# Mutations in a minibinder against endoribonuclease YbeY

The target was endoribonuclease YbeY from Sphingomonadaceae.

Target sequence: MIDVAVTIDPCWEGEGDWQTSLTKAVEATLDASPFRFWLTLPATAEVAIQLTDDREVQLLNATWRGKDRPTNVLSFPQLEREEVMNGAPMPLVETLFGDIVLAWETCAREASEKSVSIRAHAIHLVVHGTLHLLGYDHQTEQDAEAMEGLEKQVMESLGFADPYTLEGAN

Starting binder: MIKIEILQQTPLKASLLIRDEDGEEYYITVNIRLMEDGSLEATPASKYAGLRAAIFARLAESGAEYIARTPEGEEYRVRFIPEQ

Here is the predicted structure of the unmutated complex.
Amino acid sequence: MIDVAVTIDPCWEGEGDWQTSLTKAVEATLDASPFRFWLTLPATAEVAIQLTDDREVQLLNATWRGKDRPTNVLSFPQLEREEVMNGAPMPLVETLFGDIVLAWETCAREASEKSVSIRAHAIHLVVHGTLHLLGYDHQTEQDAEAMEGLEKQVMESLGFADPYTLEGAN
Amino acid sequence: MIKIEILQQTPLKASLLIRDEDGEEYYITVNIRLMEDGSLEATPASKYAGLRAAIFARLAESGAEYIARTPEGEEYRVRFIPEQ
């Protein structure tokens, strides 16, 4: 089973319930993937999500990744692809899939630029981050198309528009 | 003395193996925060019961600092903070 632990900084609190929405987003992402069996394993695996600000994201990025580019979302995967595929959980403690961390100011600016709600944007970024925790990447054009295809599928299943519609039209 | 191994670690969580002075082993998951001085603060990740609650309470007693080691040999100073 998957436990989704959400920590919410005050800047996000005006946007309604996040715990339920982000749990559904993580579950829907797993359900659409070859790794949905993690949802029904007896052992617990955990995804930690932190809704925070640009300053905290910058600190985490510097401390844990070195000098990386500023970003709206950080993902910290803890499992190798083989571990995700094999479903070999820790025997006596929760298996940590990893962390997803969102930056308020950057996310809010991006949502405004795209004319979408902050909620829709944040949910998309959590879907995106969950795919990274499962070992997906977008280093090649083929990988990016596969990953974006799953993101579209998941977002539609959650009742949201395709997050890439405007980009794909060009 | 109490010995602590970090089995898995993310920026937000750690899975710990704790060995007490009698050699008893305890497996707990904690929330963590990396402090500016390089130490970790650990708070309960859930409401523990039984032996896990007892060992966490021992670790949080008197604000003591412990050394936790990763499998790669990295060391962190850790303080265990009770919720509320």
């Amino acid at each position: 089973m998957i436990d989704v632990a959400v920590t919410i900084d005050p800047c996000w609190e005006g946007e309604g319930d996040w715990q339920t929405s982000l749990t559904k987003a993580v579950e829907a992402t797993l359900d659409a993937s070859p790794f949905r069996f993690w949802l029904t394993l007896p052992a617990t695996a955990e995804v930690a999500i932190q809704l925070t600000d640009d300053r905290e994201v910058q600190l985490l990025n510097a401390t844990w990744r070195g000098k990386d580019r500023p970003t709206n979302v950080l993902s910290f995967p803890q499992l190798e692809r083989e571990e995700v595929m094999n479903g070999a959980p820790m025997p006596l403690v929760e298996t940590l899939f990893g962390d997803i961390v969102l930056a308020w100011e950057t996310c809010a600016r991006e949502a405004s630029e795209k004319s979408v709600s902050i909620r829709a944007h944040a949910i998309h970024l959590v879907v995106h981050g969950t795919l990274h925790l499962l070992g997906y990447d977008h280093q090649t054009e083929q990988d990016a198309e596969a990953m974006e295809g799953l993101e579209k599928q998941v977002m539609e299943s959650l009742g949201f528009a395709d997050p890439y519609t405007l980009e794909g039209a060009n | 003395m109490i010995k602590i191994e970090i089995l898995q670690q993310t920026p937000l969580k750690a899975s710990l193996l704790i060995r007490d002075e009698d050699g008893e082993e305890y497996y707990i998951t904690v929330n963590i925060r990396l402090m500016e001085d390089g130490s970790l603060e650990a708070t309960p990740a859930s409401k523990y019961a039984g032996l896990r609650a007892a060992i966490f309470a021992r670790l949080a007693e008197s604000g003591a600092e412990y050394i936790a080691r990763t499998p790669e040999g990295e060391e962190y100073r850790v303080r265990f903070i009770p919720e509320q």

All structures and binding outcomes described here come from computation, not from experiment.

## L to F at position 34

With L to F at binder position 34, the predicted hold on the target was weaker. L34, on the third strand, had packed against target W64. The variant had no reliable modelled pose, so contacts could not explain the loss, and the starting design remained the template.

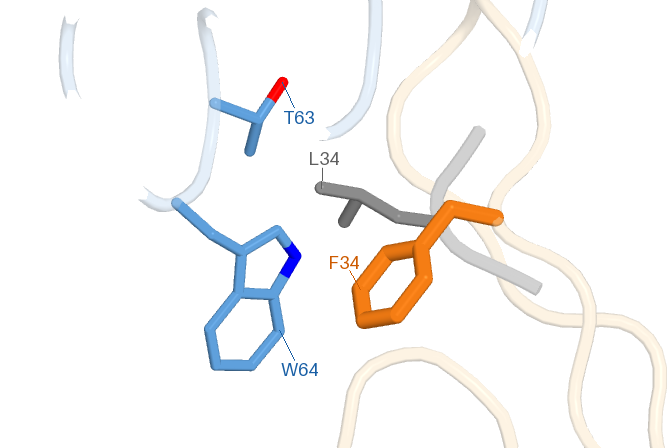
L to F at position 34 near target T63 and W64, with the old side chain gray, the new one orange and target residues blue. These views use one predicted model apiece and draw its polar contacts as dashes; the description keeps to bonds found in a majority of the models.

## T to V at position 10

Given T to V at position 10, predicted binding dropped sharply. In its binder loop, T10 had contacted target Q78, L96 and G98 and hydrogen-bonded to target D99. The variant could not be placed with confidence. V resembles T in shape but lacks the hydroxyl, which suggested that the polar group mattered.

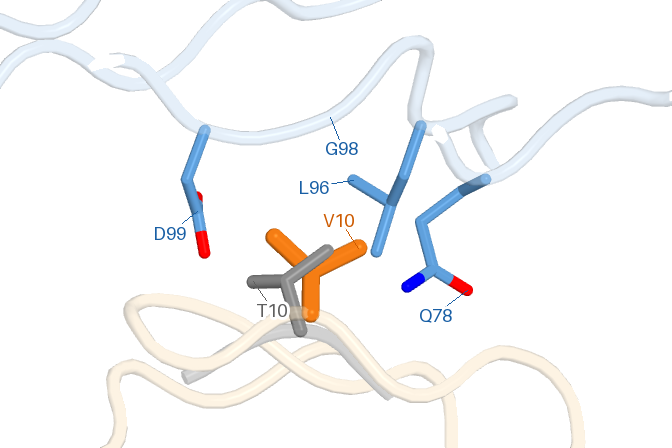
T to V at position 10, with target Q78, L96, G98 and D99.

## L to T at position 12

Next to the template, the variant with L to T at position 12 was predicted to bind worse. L12, in the same loop, had rested against target Q50 and made a backbone hydrogen bond to target D99. No dependable pose emerged, but the shorter, more polar T may have fitted that surface less well.

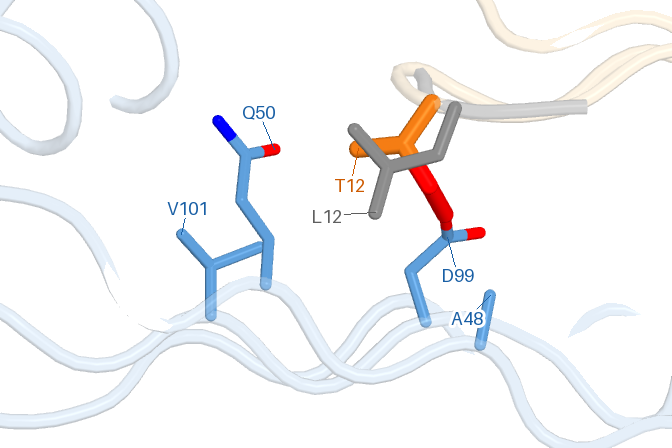
L to T at position 12, with target A48, Q50, D99 and V101.

## S to L at position 15

S to L at position 15 seemed to help predicted binding. S15, on the second strand, had touched target V93 and hydrogen-bonded to the backbone of target E94. L15 kept only the V93 contact. Binder L7 also lost its packing on target M90, and binder T10 and K13 lost theirs on target L96. A larger hydrophobic group beside V93 may have outweighed these losses. The variant became the template.

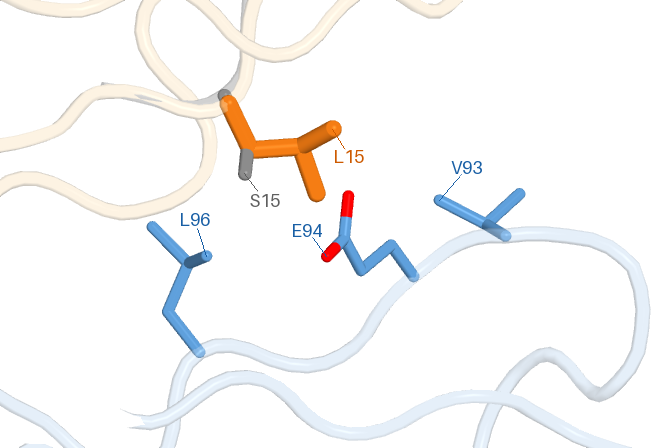
S to L at position 15, with target V93, E94 and L96.

## P to W at position 11 and K to N at position 13

This round tried P to W at position 11 with K to N at position 13, and modelled binding dropped. Loop residue P11 had lain against target W64 and F76. W11 kept both, reached target L60, N61 and L74, and made a backbone hydrogen bond to target D99, while binder L34 picked up target T63.

On the second strand, K13 had packed on target E46 and A48 and formed a salt bridge with E46, whereas the short, neutral N13 only grazed them. Losing the charge pair or the rigid proline could have offset the wider contact, but the two were not separated.

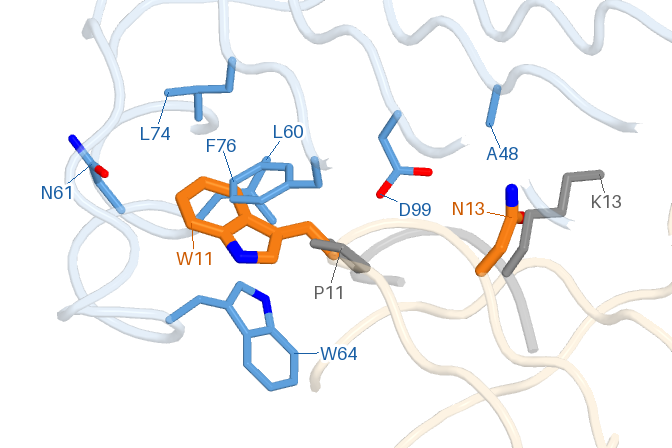
P to W at position 11 and K to N at position 13, with target residues including A48, W64, F76 and D99.

## L to D at position 15

In the variant with L to D at position 15, the computed hold on the target was weaker. The packing of L15 on target V93 gave way to an uncertain pose. A carboxylate was probably ill suited to a hydrophobic site beside acidic target E94.

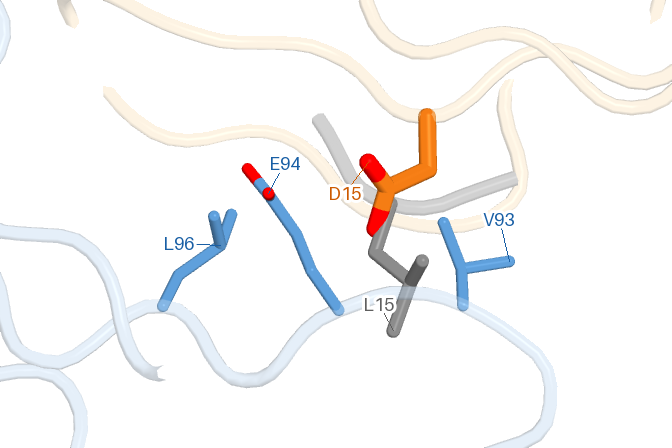
L to D at position 15, with target V93, E94 and L96.

## I to T at position 32

Predicted binding rose with I to T at position 32. Neither residue at this third-strand site made a stable contact with the target, so contacts did not explain the gain. The mutation joined L15 in the template.

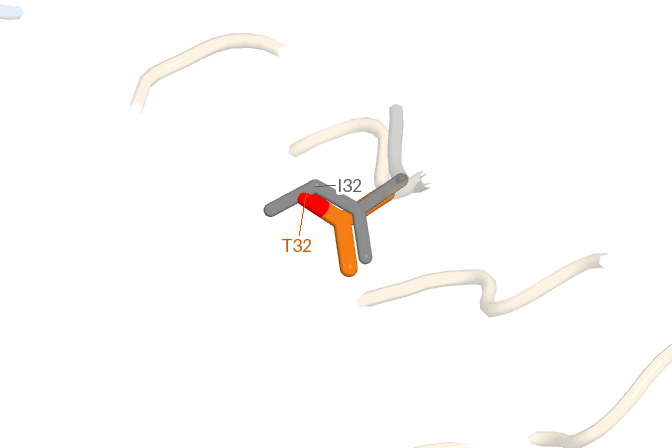
I to T at position 32, with no target residue close enough to be drawn.

## L to A at position 7 and K to F at position 13

Compared with the template, the variant with L to A at position 7 and K to F at position 13 was predicted to bind far worse. L7, on the first strand, had only brushed target M90, while K13 had paired with target E46. The variant lacked a credible pose. Replacing that positive charge with a bulky ring was a plausible cause, although A7 may have contributed.

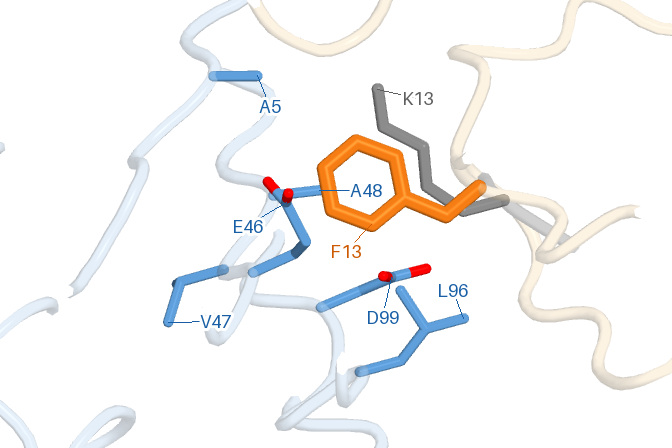
K to F at position 13, with target residues including E46, A48 and L96.

## L to I at position 7 and K to I at position 13

L to I at position 7 with K to I at position 13 appeared to hurt predicted binding severely. I7 made no lasting target contact. I13 packed on target E46, A48 and L96 but could not form the salt bridge. Binder Q8 and Q9 lost hydrogen bonds to target L96 and Q78, respectively, and binder Y27 lost contact with target M90. Packing at position 13 seemed no substitute for charge, though the second mutation left this uncertain.

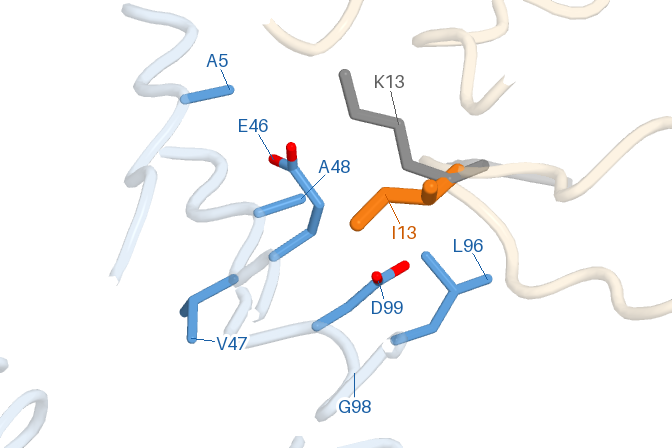
K to I at position 13, with target residues including E46, A48 and L96.

## I to L at position 81

When I to L at position 81 was tried, modelled binding held roughly steady. This sixth-strand position had no persistent target contact with either residue, consistent with a conservative swap outside the interface. The template kept I81.

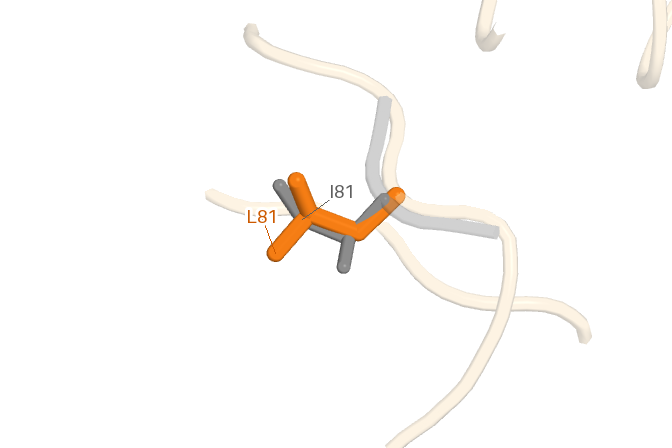
I to L at position 81, with no target residue near enough to be drawn.

## P to Q at position 11

With P to Q at position 11, the predicted hold on the target was much weaker. P11 had sat against the aromatic rings of target W64 and F76, and the variant had no well-defined pose. Proline offers a nonpolar ring and restrains the backbone, and the flexible, polar Q probably served neither role.

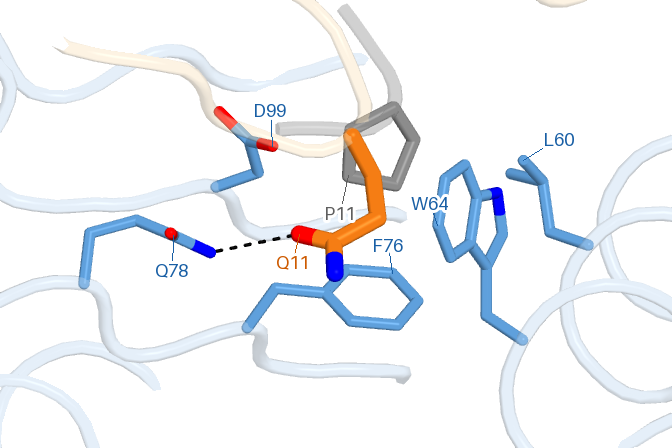
P to Q at position 11, with target L60, W64, F76, Q78 and D99.

## Q to L at position 9 and L to D at position 51

Given Q to L at position 9 and L to D at position 51, computed binding rose. Q9, on the first strand, had packed on target W64 and made a backbone hydrogen bond to target Q78. L9 retained only the packing, perhaps as a better hydrophobic partner for the indole ring. Position 51, in the first helix, had no steady target contact before or after. Neither mutation could be credited alone, and both entered the template.

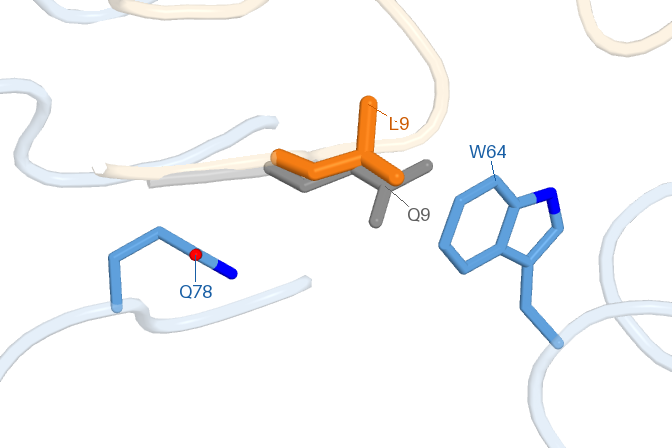
Q to L at position 9, with target W64 and Q78.

## L to Y at position 12

Next to the template, the variant with L to Y at position 12 was expected to bind worse. L12 now packed on target A48, Q50 and D99. Y12 kept Q50, D99 and the backbone hydrogen bond, added target L60 and V101, and hydrogen-bonded to target E56, but gave up A48. Binder P11 gained target L60, while binder L15 lost target V93. The large ring may have shifted the binder at the expense of its fit elsewhere.

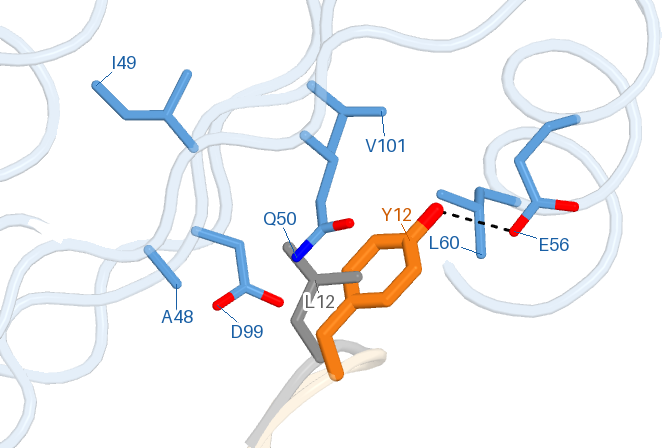
L to Y at position 12, with target residues including A48, Q50, E56, L60 and D99.

## L to I at position 12 and R to Y at position 33

L to I at position 12 with R to Y at position 33 seemed to hurt predicted binding. I12 reproduced the contacts of L12. On the third strand, R33 had formed a salt bridge with target E56, whereas Y33 only skimmed target E56 and L59. Binder R52 gained a salt bridge to target E94, and binder L15 again lost target V93. The lost E56 pairing was a possible cause, but neither mutation was tested alone.

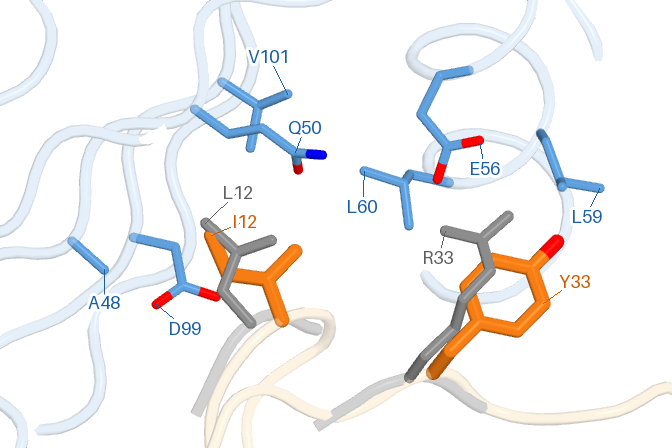
L to I at position 12 and R to Y at position 33, with target residues including A48, Q50, E56, L59 and D99.

## L to R at position 12 and A to D at position 14

This round tried L to R at position 12 with A to D at position 14, and modelled binding fell steeply. L12 had packed on target A48, Q50 and D99, and A14, on the second strand, had lightly touched target L96. No trustworthy pose was found. Both mutations put charges beside nonpolar target residues, and either could have been responsible.

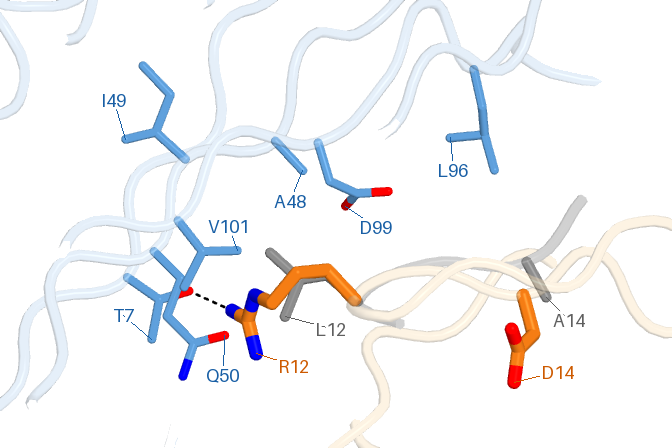
L to R at position 12 and A to D at position 14, with target residues including A48, Q50, L96 and D99.

## L to E at position 15

In the variant with L to E at position 15, the predicted hold on the target was weaker. L15 had packed on target V93 and L96. E15 kept only L96 and brought its negative charge close to target E94. Repulsion and lost packing were the likely causes, in line with the result for D15.

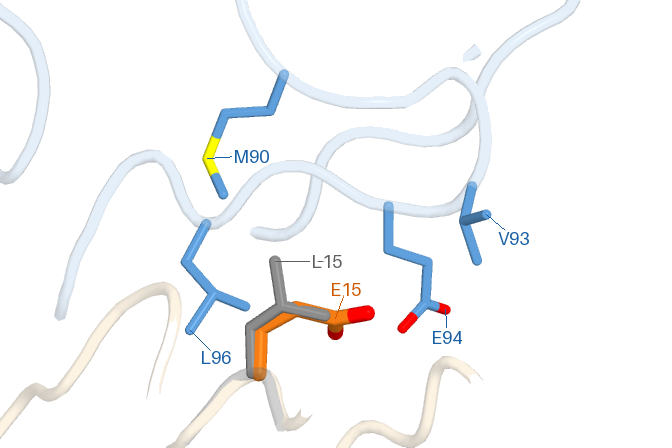
L to E at position 15, with target M90, V93, E94 and L96.

## L to F at position 34 in the updated template

Predicted binding dropped when L to F at position 34 was applied to the updated template. This time F34 packed on target W64, as L34 had, and binder P11 gained target L60. These contacts did not account for the loss, but it matched the first round, and L34 stayed.

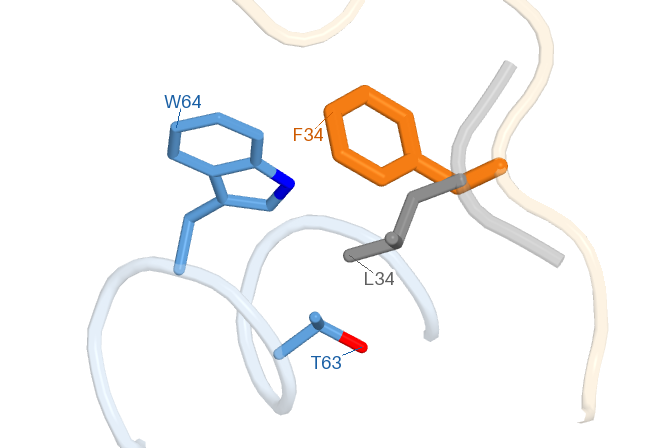
L to F at position 34, with target T63 and W64.

## Final design and what the predictions favored

The best design carried S to L at position 15, I to T at position 32, Q to L at position 9 and L to D at position 51. It had a confidently modelled interface and was predicted to bind far better than the starting design.

Final binder: MIKIEILQLTPLKALLLIRDEDGEEYYITVNTRLMEDGSLEATPASKYAGDRAAIFARLAESGAEYIARTPEGEEYRVRFIPEQ

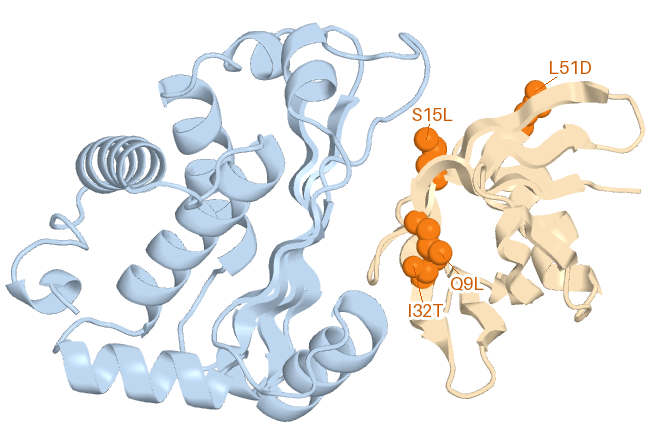
The final complex, with the target pale blue, the binder pale orange and side chains that differ from the start as orange spheres.

The predictions favored an interface centered on the binder loop at positions 10 to 12: a hydroxyl-bearing T10 at target D99, a compact P11 against target W64 and F76, and a medium-sized aliphatic L12 at target A48 and Q50. Binder L9 and L34 also lined target W64, while L15 covered target V93 and L96. Positive charges appeared useful at binder K13 and R33, opposite target E46 and E56, although they were only ever replaced alongside other mutations. Binder Q8, Y27 and T29 completed the interface along the target loop from M90 to L96.

The predictions argued against losing the hydroxyl at binder position 10, a polar residue in place of P11, acidic residues at position 15, and aromatic rings at positions 12 and 34. Preserving the existing fit appeared to matter more than reaching additional target residues.